# Fitting a helical minibinder to a PaaI family thioesterase

The binder covers a stretch of β-strands and adjoining loops on a PaaI family thioesterase from a candidate division NC10 bacterium. This surface mixes nonpolar side chains with charged and polar ones, and an arginine-rich loop lies at one end.

Target sequence: MADDALRARLRRRLDDSPFWTFLGMELVEVAEGFARVRLTLRPELRNSFGIMHGGALGALVDSAGGLAVLSTGVDGPIPTVEYSLNFLAPVDAGAVTAEGRLLRRGRRIAVSEVTVTDEAGRLIAKGLVTNLIAEEPR

Starting design, 67 residues: GEEEEEELEEEKEDLKELFEIQLEGQKKQLEEIKKALGPNNPKQLKIIEAINDGRIEALEKLIKELE

Folding the sequences together gives this model.
């Protein structure tokens, strides 16, 4: 399923991302237009009520969406211009997994859908991420 | 001029493309949320449906205005 060379290339790009490292995200799998990322809850990611902070889920969603775009071979910056997120269930323990899937790549934008589930398969969050991209090479 | 008019048409095409892709995604995610929340969370589902229906309707109107 995973392309080892693609995973290695994306991992090197992620190693240069301090925020990715700070949050403790793990790249589990990549394929064309797809990325799976895991984030394990730890004390620093809790909000004041003890559940995973919505901001941490937002960062996870943004990352999985962007990785789905990068997995198609897009190189260079792909700034996020907008994303939307539905918070569907809380996370009070364990890990969550985000699956980013490129929905469609247009001329200057790409939209990915992201699904976040817990270890039991419960839907935690659902989002759409829009990135700017460079036009395809001639 | 002609160059300015051509740029405006490209901007309209880009926006329509964006809205069409977003509309596709919004409909798909609503169906998935409905399945996941289904009979177990009726009040939460009503709120999420209302929000997402509103987003879908707005995107449909924006796309129509660019046609």
């Amino acid at each position: 399923m995973a392309d080892d060379a693609l995973r290695a290339r994306l991992r090197r790009r992620l190693d240069d991302s301090p925020f990715w490292t700070f949050l403790g995200m793990e790249l589990v799998e990549v394929a064309e237009g797809f990325a799976r990322v895991r984030l394990t809850l730890r004390p620093e990611l809790r909000n004041s009520f003890g559940i995973m902070h919505g901001g941490a889920l937002g960062a996870l969603v943004d990352s999985a969406g962007g990785l789905a775009v990068l997995s198609t071979g897009v190189d260079g910056p792909i700034p996020t211009v907008e994303y939307s997120l539905n918070f569907l269930a809380p996370v009070d323990a364990g890990a969550v997994t985000a699956e980013g899937r490129l929905l469609r790549r247009g001329r200057r934008i790409a939209v990915s859908e992201v699904t976040v589930t817990d270890e039991a398969g419960r839907l935690i969050a659902k989002g759409l991420v829009t990135n700017l991209i460079a036009e395809e090479p001639r | 001029g002609e160059e300015e008019e051509e740029e405006l048409e490209e901007e309209k095409e880009d926006l329509k493309e964006l809205f069409e892709i977003q509309l596709e995604g919004q409909k798909k995610q609503l169906e998935e949320i409905k399945k996941a929340l289904g009979p177990n969370n009726p009040k939460q589902l009503k709120i999420i449906e209302a929000i997402n229906d509103g987003r879908i309707e707005a995107l449909e109107k924006l796309i129509k205005e660019l046609e």

The binder's first helix runs from the target's R107 loop across V111 and L128 toward L88, which its second helix also reaches. Each design is made from the best so far, called the working design, and compared with it. All structures and binding outcomes here are computed, not measured.

## 1. E60K

E60K is predicted to leave binding about the same. Neither glutamate nor lysine keeps steady contact with the target from this spot on the second helix, which probably explains why reversing the charge matters so little.

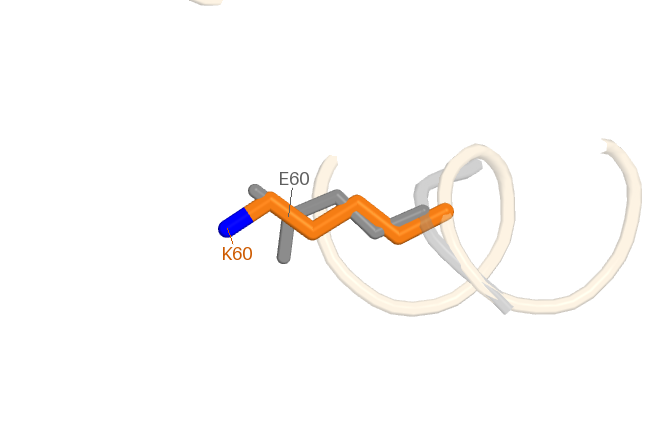
Close-up of E60K, with no target residue near enough to draw; in these close-ups old side chains are gray, new ones orange and target residues blue. The close-ups each come from a single predicted structure, whose polar contacts are dashed; the text goes by what most predictions agree on, which may be fewer bonds.

## 2. G25R and K28R

With G25R and K28R, the binder is predicted to bind worse. Beforehand, G25 grazes the target's L103 and L128, and K28 forms a salt bridge with its E113. The variant cannot be placed reliably, so its contacts are unknown, but arginine may overcrowd the space above those leucines.

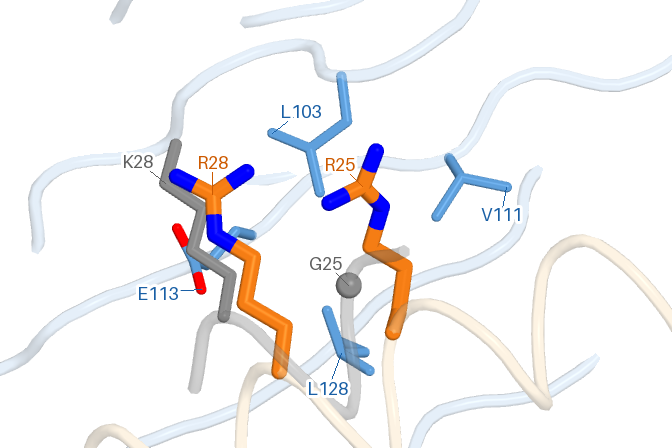
G25R and K28R, with target L103, V111, E113 and L128.

## 3. Q26T and K28R

Pairing Q26T with K28R gives a binder predicted to bind better, and it becomes the working design. R28 keeps the salt bridge to target E113 and also leans on L103, while the shorter T26 largely withdraws from L128. Neither mutation can be credited alone, but tolerance of R28 points to G25R as the likelier problem in design 2.

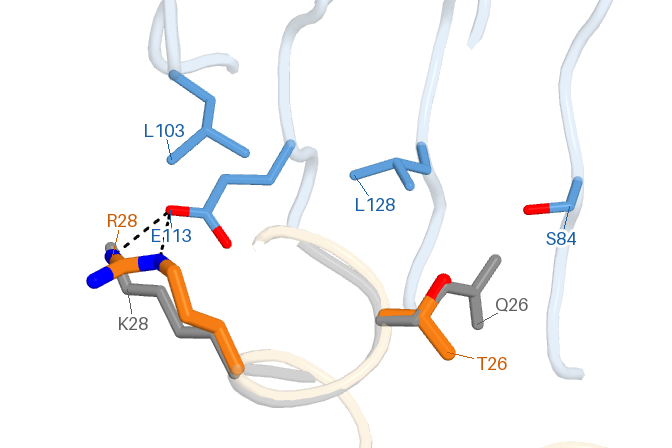
Q26T and K28R, with target S84, L103, E113 and L128.

## 4. E24M

Predicted binding hardly changes with E24M, which is not kept. E24 rests against the target's L103, whereas methionine, though nonpolar, only brushes it. Elsewhere the binder's E17 gains a salt bridge to target R104 and its D14 loses one to R108, changes that may offset each other.

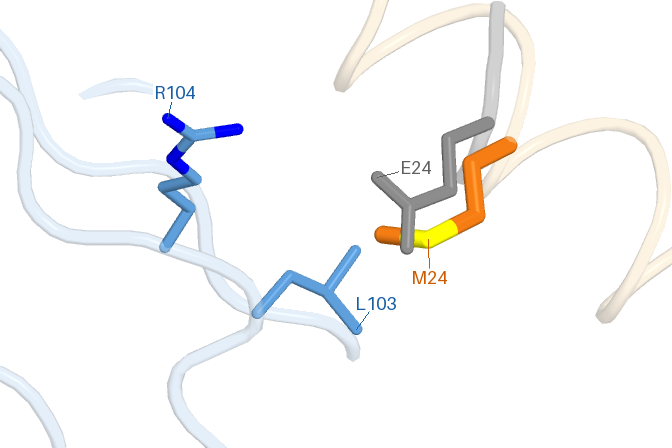
E24M, with target L103 and R104.

## 5. I48Y and N52Y

The combination of I48Y and N52Y is predicted to bind far worse. Both original residues, on the second helix, lightly touch the target's N86, and I48 also skims L88. No dependable arrangement emerges for the variant; the aromatic rings may be too bulky here.

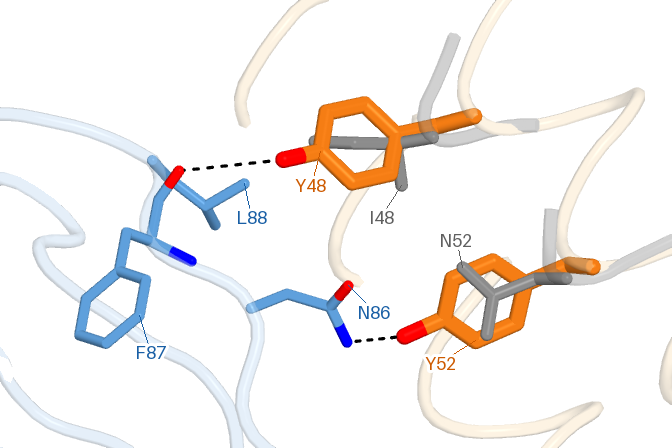
I48Y and N52Y, with target N86, F87 and L88.

## 6. L18R and I48P

A binder carrying L18R and I48P is predicted to bind far worse. L18 originally just reaches target T130, and I48 skims N86 and L88; where their replacements sit is uncertain. Arginine adds positive charge near an arginine-rich loop, and proline can disrupt a helix, so either could be responsible.

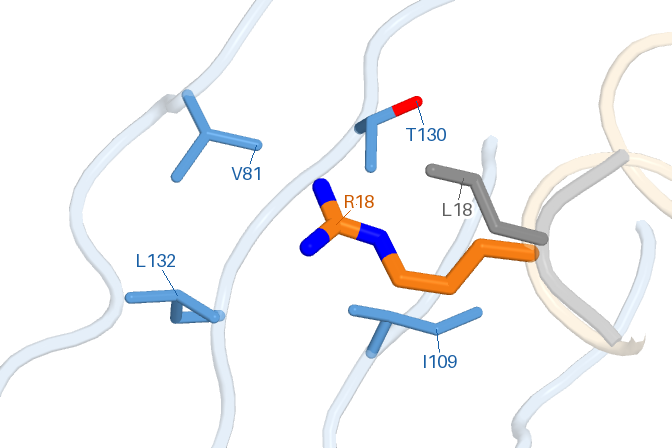
L18R, with the variant laid onto the earlier design's pose, beside target V81, I109, T130 and L132.

## 7. E17Y

E17Y is predicted to bind worse. Tyrosine still lies against the target's G106 but lacks glutamate's hydrogen bond to the R107 backbone, and the binder's D14 loses its salt bridge to R107. A large, uncharged ring may fit this loop poorly.

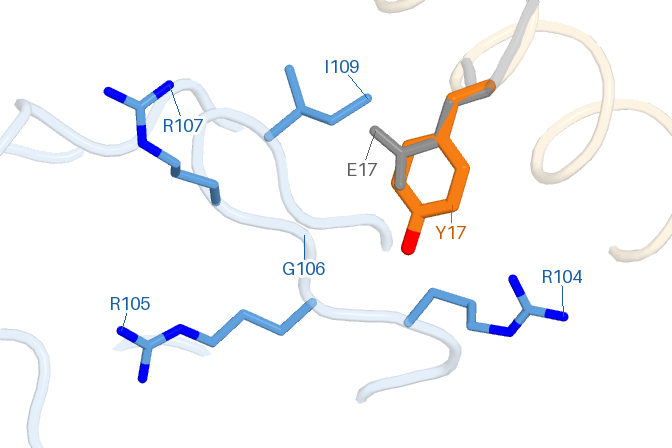
E17Y, with target R104, R105, G106, R107 and I109.

## 8. I21Q and Q29N

Together, I21Q and Q29N yield a binder predicted to bind worse. Q21 stays against target R104 and V111 and adds a hydrogen bond to the V111 backbone. N29 keeps the bond to the G127 backbone and adds one to K126, but no longer nestles against G127 and L128. The new bonds may not repay the lost packing and the cost of stripping water from polar groups.

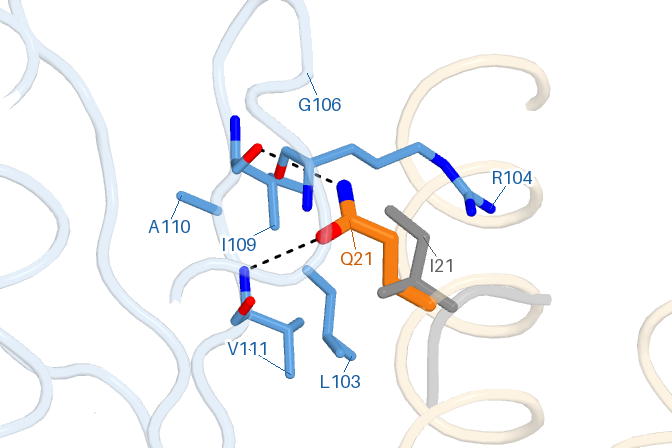
I21Q, with target L103, R104, G106, I109, A110 and V111.

## 9. E17Q and I21P

E17Q with I21P is predicted to bind about as well as the working design, which stays. Q17 trades the hydrogen bond with target R107's backbone for one with R104, so losing the former need not be costly. P21 preserves contact with R104 and V111, suggesting that a compact side chain suffices there.

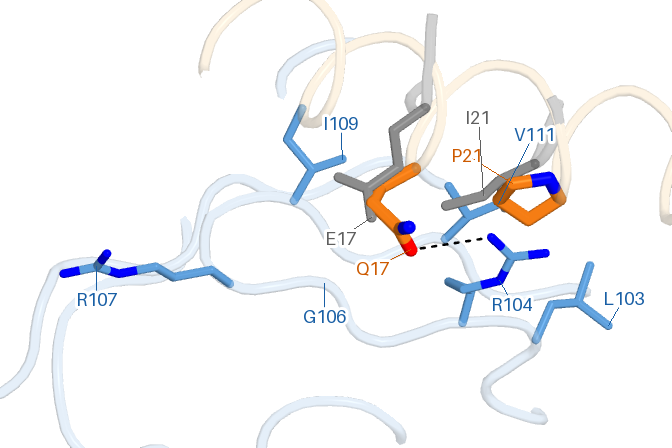
E17Q and I21P, with target L103, R104, G106, R107, I109 and V111.

## 10. G25A

The G25A variant is predicted to bind better and is carried forward. Where glycine only grazes the target's leucines, alanine's methyl group settles onto L128, and the binder's Q29 gains a hydrogen bond to target E113. Alanine plausibly fills a gap too small for arginine, and it also favors a helix more than glycine does.

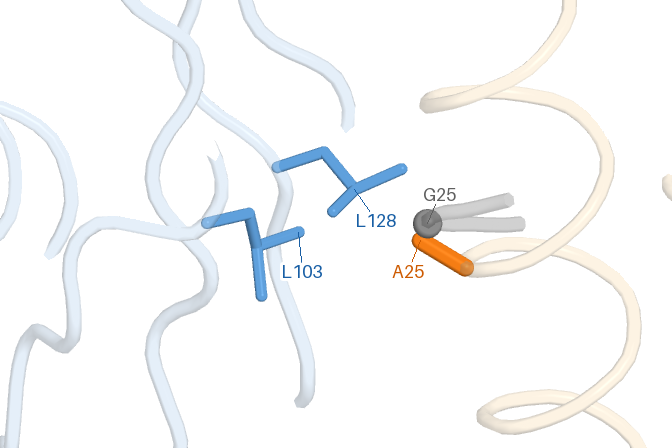
G25A, with target L103 and L128.

## 11. I21T

With I21T, the binder is predicted to bind better, making this the working design. Threonine touches the same target residues as isoleucine: L103, R104 and V111. Its smaller, partly polar side chain may suit this boundary between nonpolar and charged surface. The binder's E7 also gains a salt bridge to target R108, but the local contacts do not explain the improvement.

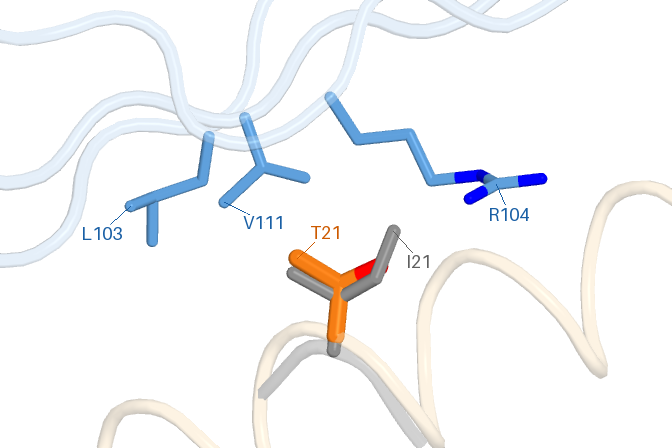
I21T, with target L103, R104 and V111.

## 12. I33L

I33L is predicted to bind far worse. Leucine keeps isoleucine's contacts with the target's N86 and L88 but loses K126. These side chains differ only in where they branch, so shape seems to matter, although the lost contact hardly accounts for so large a drop.

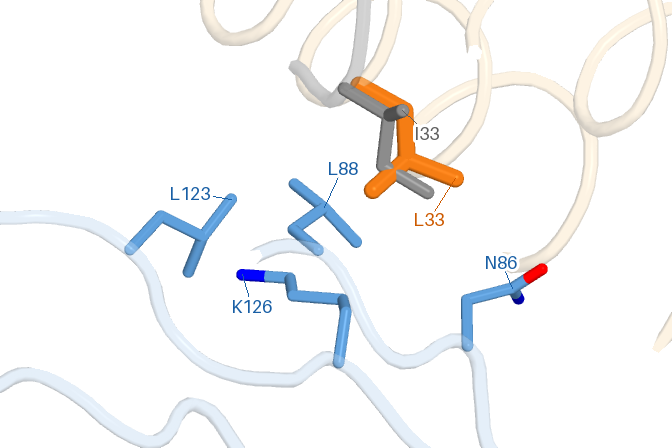
I33L, with target N86, L88, L123 and K126.

## 13. Q29A

Introducing Q29A leaves a binder predicted to bind worse. Q29 lies across target K126 and L128 and hydrogen-bonds to the G127 backbone; alanine retains only K126, and the binder's I33 loses touch with that lysine. Together with the asparagine in design 8, this suggests that glutamine's reach is useful.

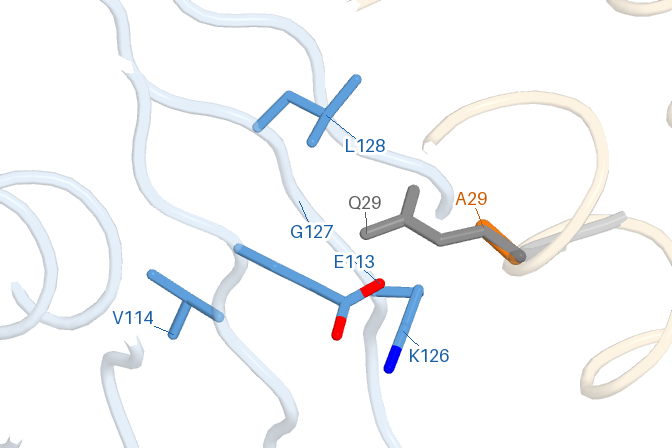
Q29A, with target E113, V114, K126, G127 and L128.

## 14. E4S and L18A

The design with E4S and L18A is predicted to bind better, and both mutations are kept. Position 4, in a loop, has no steady target contact before or after, while A18 touches target I109 as leucine does. The binder's D14 exchanges its salt bridge with R107 for one with R104, hydrogen-bonds to the R108 backbone and meets I109. Less bulk at 18 may let the helix settle differently, though neither mutation is tested alone.

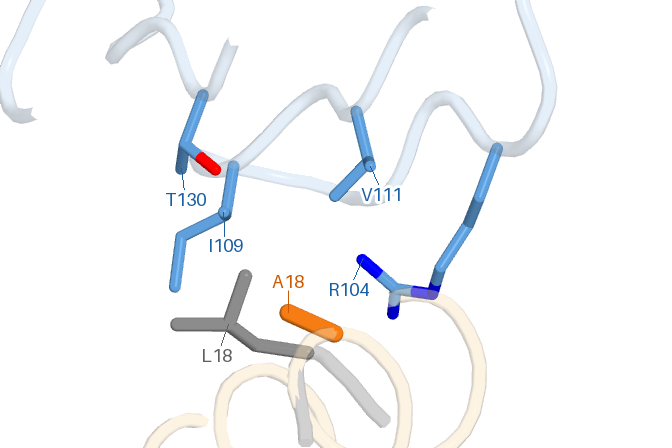
L18A, with target R104, I109, V111 and T130.

## 15. D14S

With D14S, the binder is predicted to bind worse. Aspartate's interactions with target R104, R108 and I109 dwindle to a faint touch on R108. Serine is shorter and uncharged, and a new salt bridge from the binder's E11 to R108 apparently does not compensate.

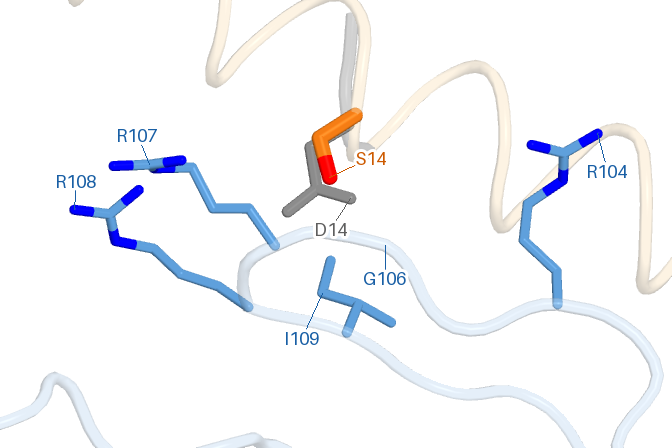
D14S, with target R104, G106, R107, R108 and I109.

## 16. E10D and D14G

E10D plus D14G is predicted to bind worse. D10 forms a salt bridge with target R107, which E10 only skims, but G14 retains just a slight contact with I109. The resemblance to design 15 suggests that nearby acids cannot replace a well-placed aspartate at 14.

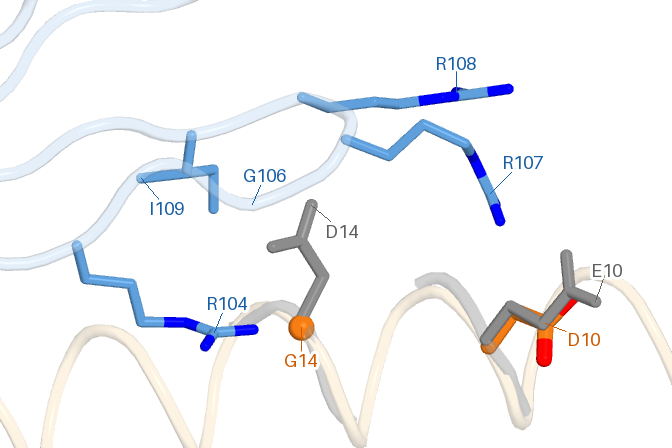
E10D and D14G, with target R104, G106, R107, R108 and I109.

## 17. E10Q and Q44H

Little change in binding is predicted for E10Q with Q44H, and neither is kept. Q10 gains a hydrogen bond to target R107. On the second helix, H44 preserves glutamine's bond to the F87 backbone but rests against L88 instead of bonding to its backbone. Gains and losses may roughly cancel.

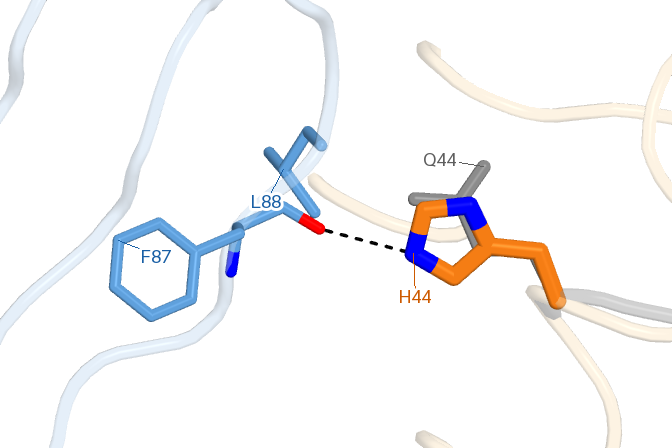
Q44H, with target F87 and L88.

## 18. Q22W and I48T

Combining Q22W and I48T produces a binder predicted to bind worse. W22 keeps glutamine's contact with target V111 and hydrogen bond to T130, while T48 loses light contacts with F87 and L88. The binder's Q44 also loses its bond to L88, and its R55 a salt bridge to target E82. Either mutation might unsettle the second helix.

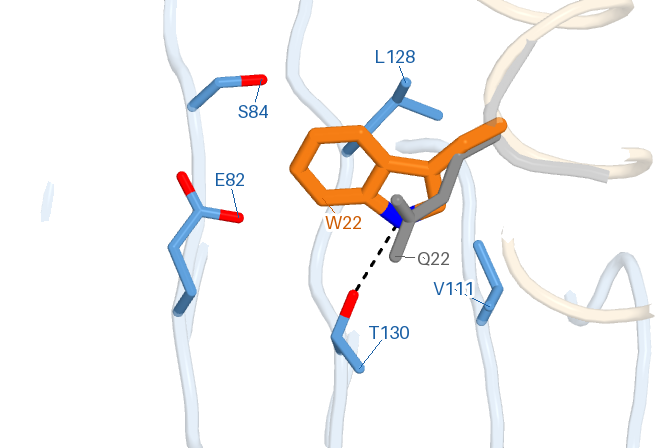
Q22W, with target E82, S84, V111, L128 and T130.

## The final design

Design 14 is the best overall, carrying E4S, L18A, I21T, G25A, Q26T and K28R. It is predicted to bind far better than the starting design, and its interface is modelled with confidence.

Final sequence: GEESEEELEEEKEDLKEAFETQLEATKRQLEEIKKALGPNNPKQLKIIEAINDGRIEALEKLIKELE

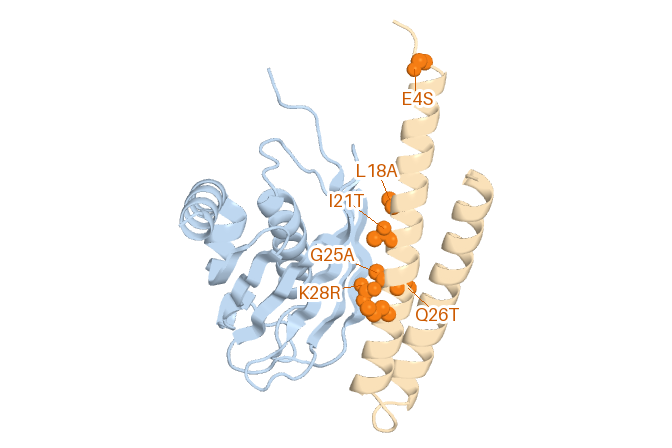
The final complex, with the target pale blue, the binder pale orange and side chains that differ from the start as orange spheres.

## What this target wants

The predictions favor compact side chains where the first helix crosses the strands: alanine at 25 over target L128, threonine at 21 against L103, R104 and V111, and probably alanine at 18 against I109. Farther along, they favor glutamine at 29, reaching the G127 backbone, and isoleucine at 33, among N86, L88 and K126.

Complementary charges surround this core. The binder's D14 and E17 pair with target R104, its R28 with E113 and its E32 with K126. On the second helix, polar Q44 meets the F87 and L88 backbone, and R55 pairs with target E82.

The predictions argue against removing D14, shortening Q29, or placing leucine at 33 or tyrosine at 17. Large residues at 18, 22, 25, 48 and 52, and proline at 48, also look risky, though each appears only alongside another mutation.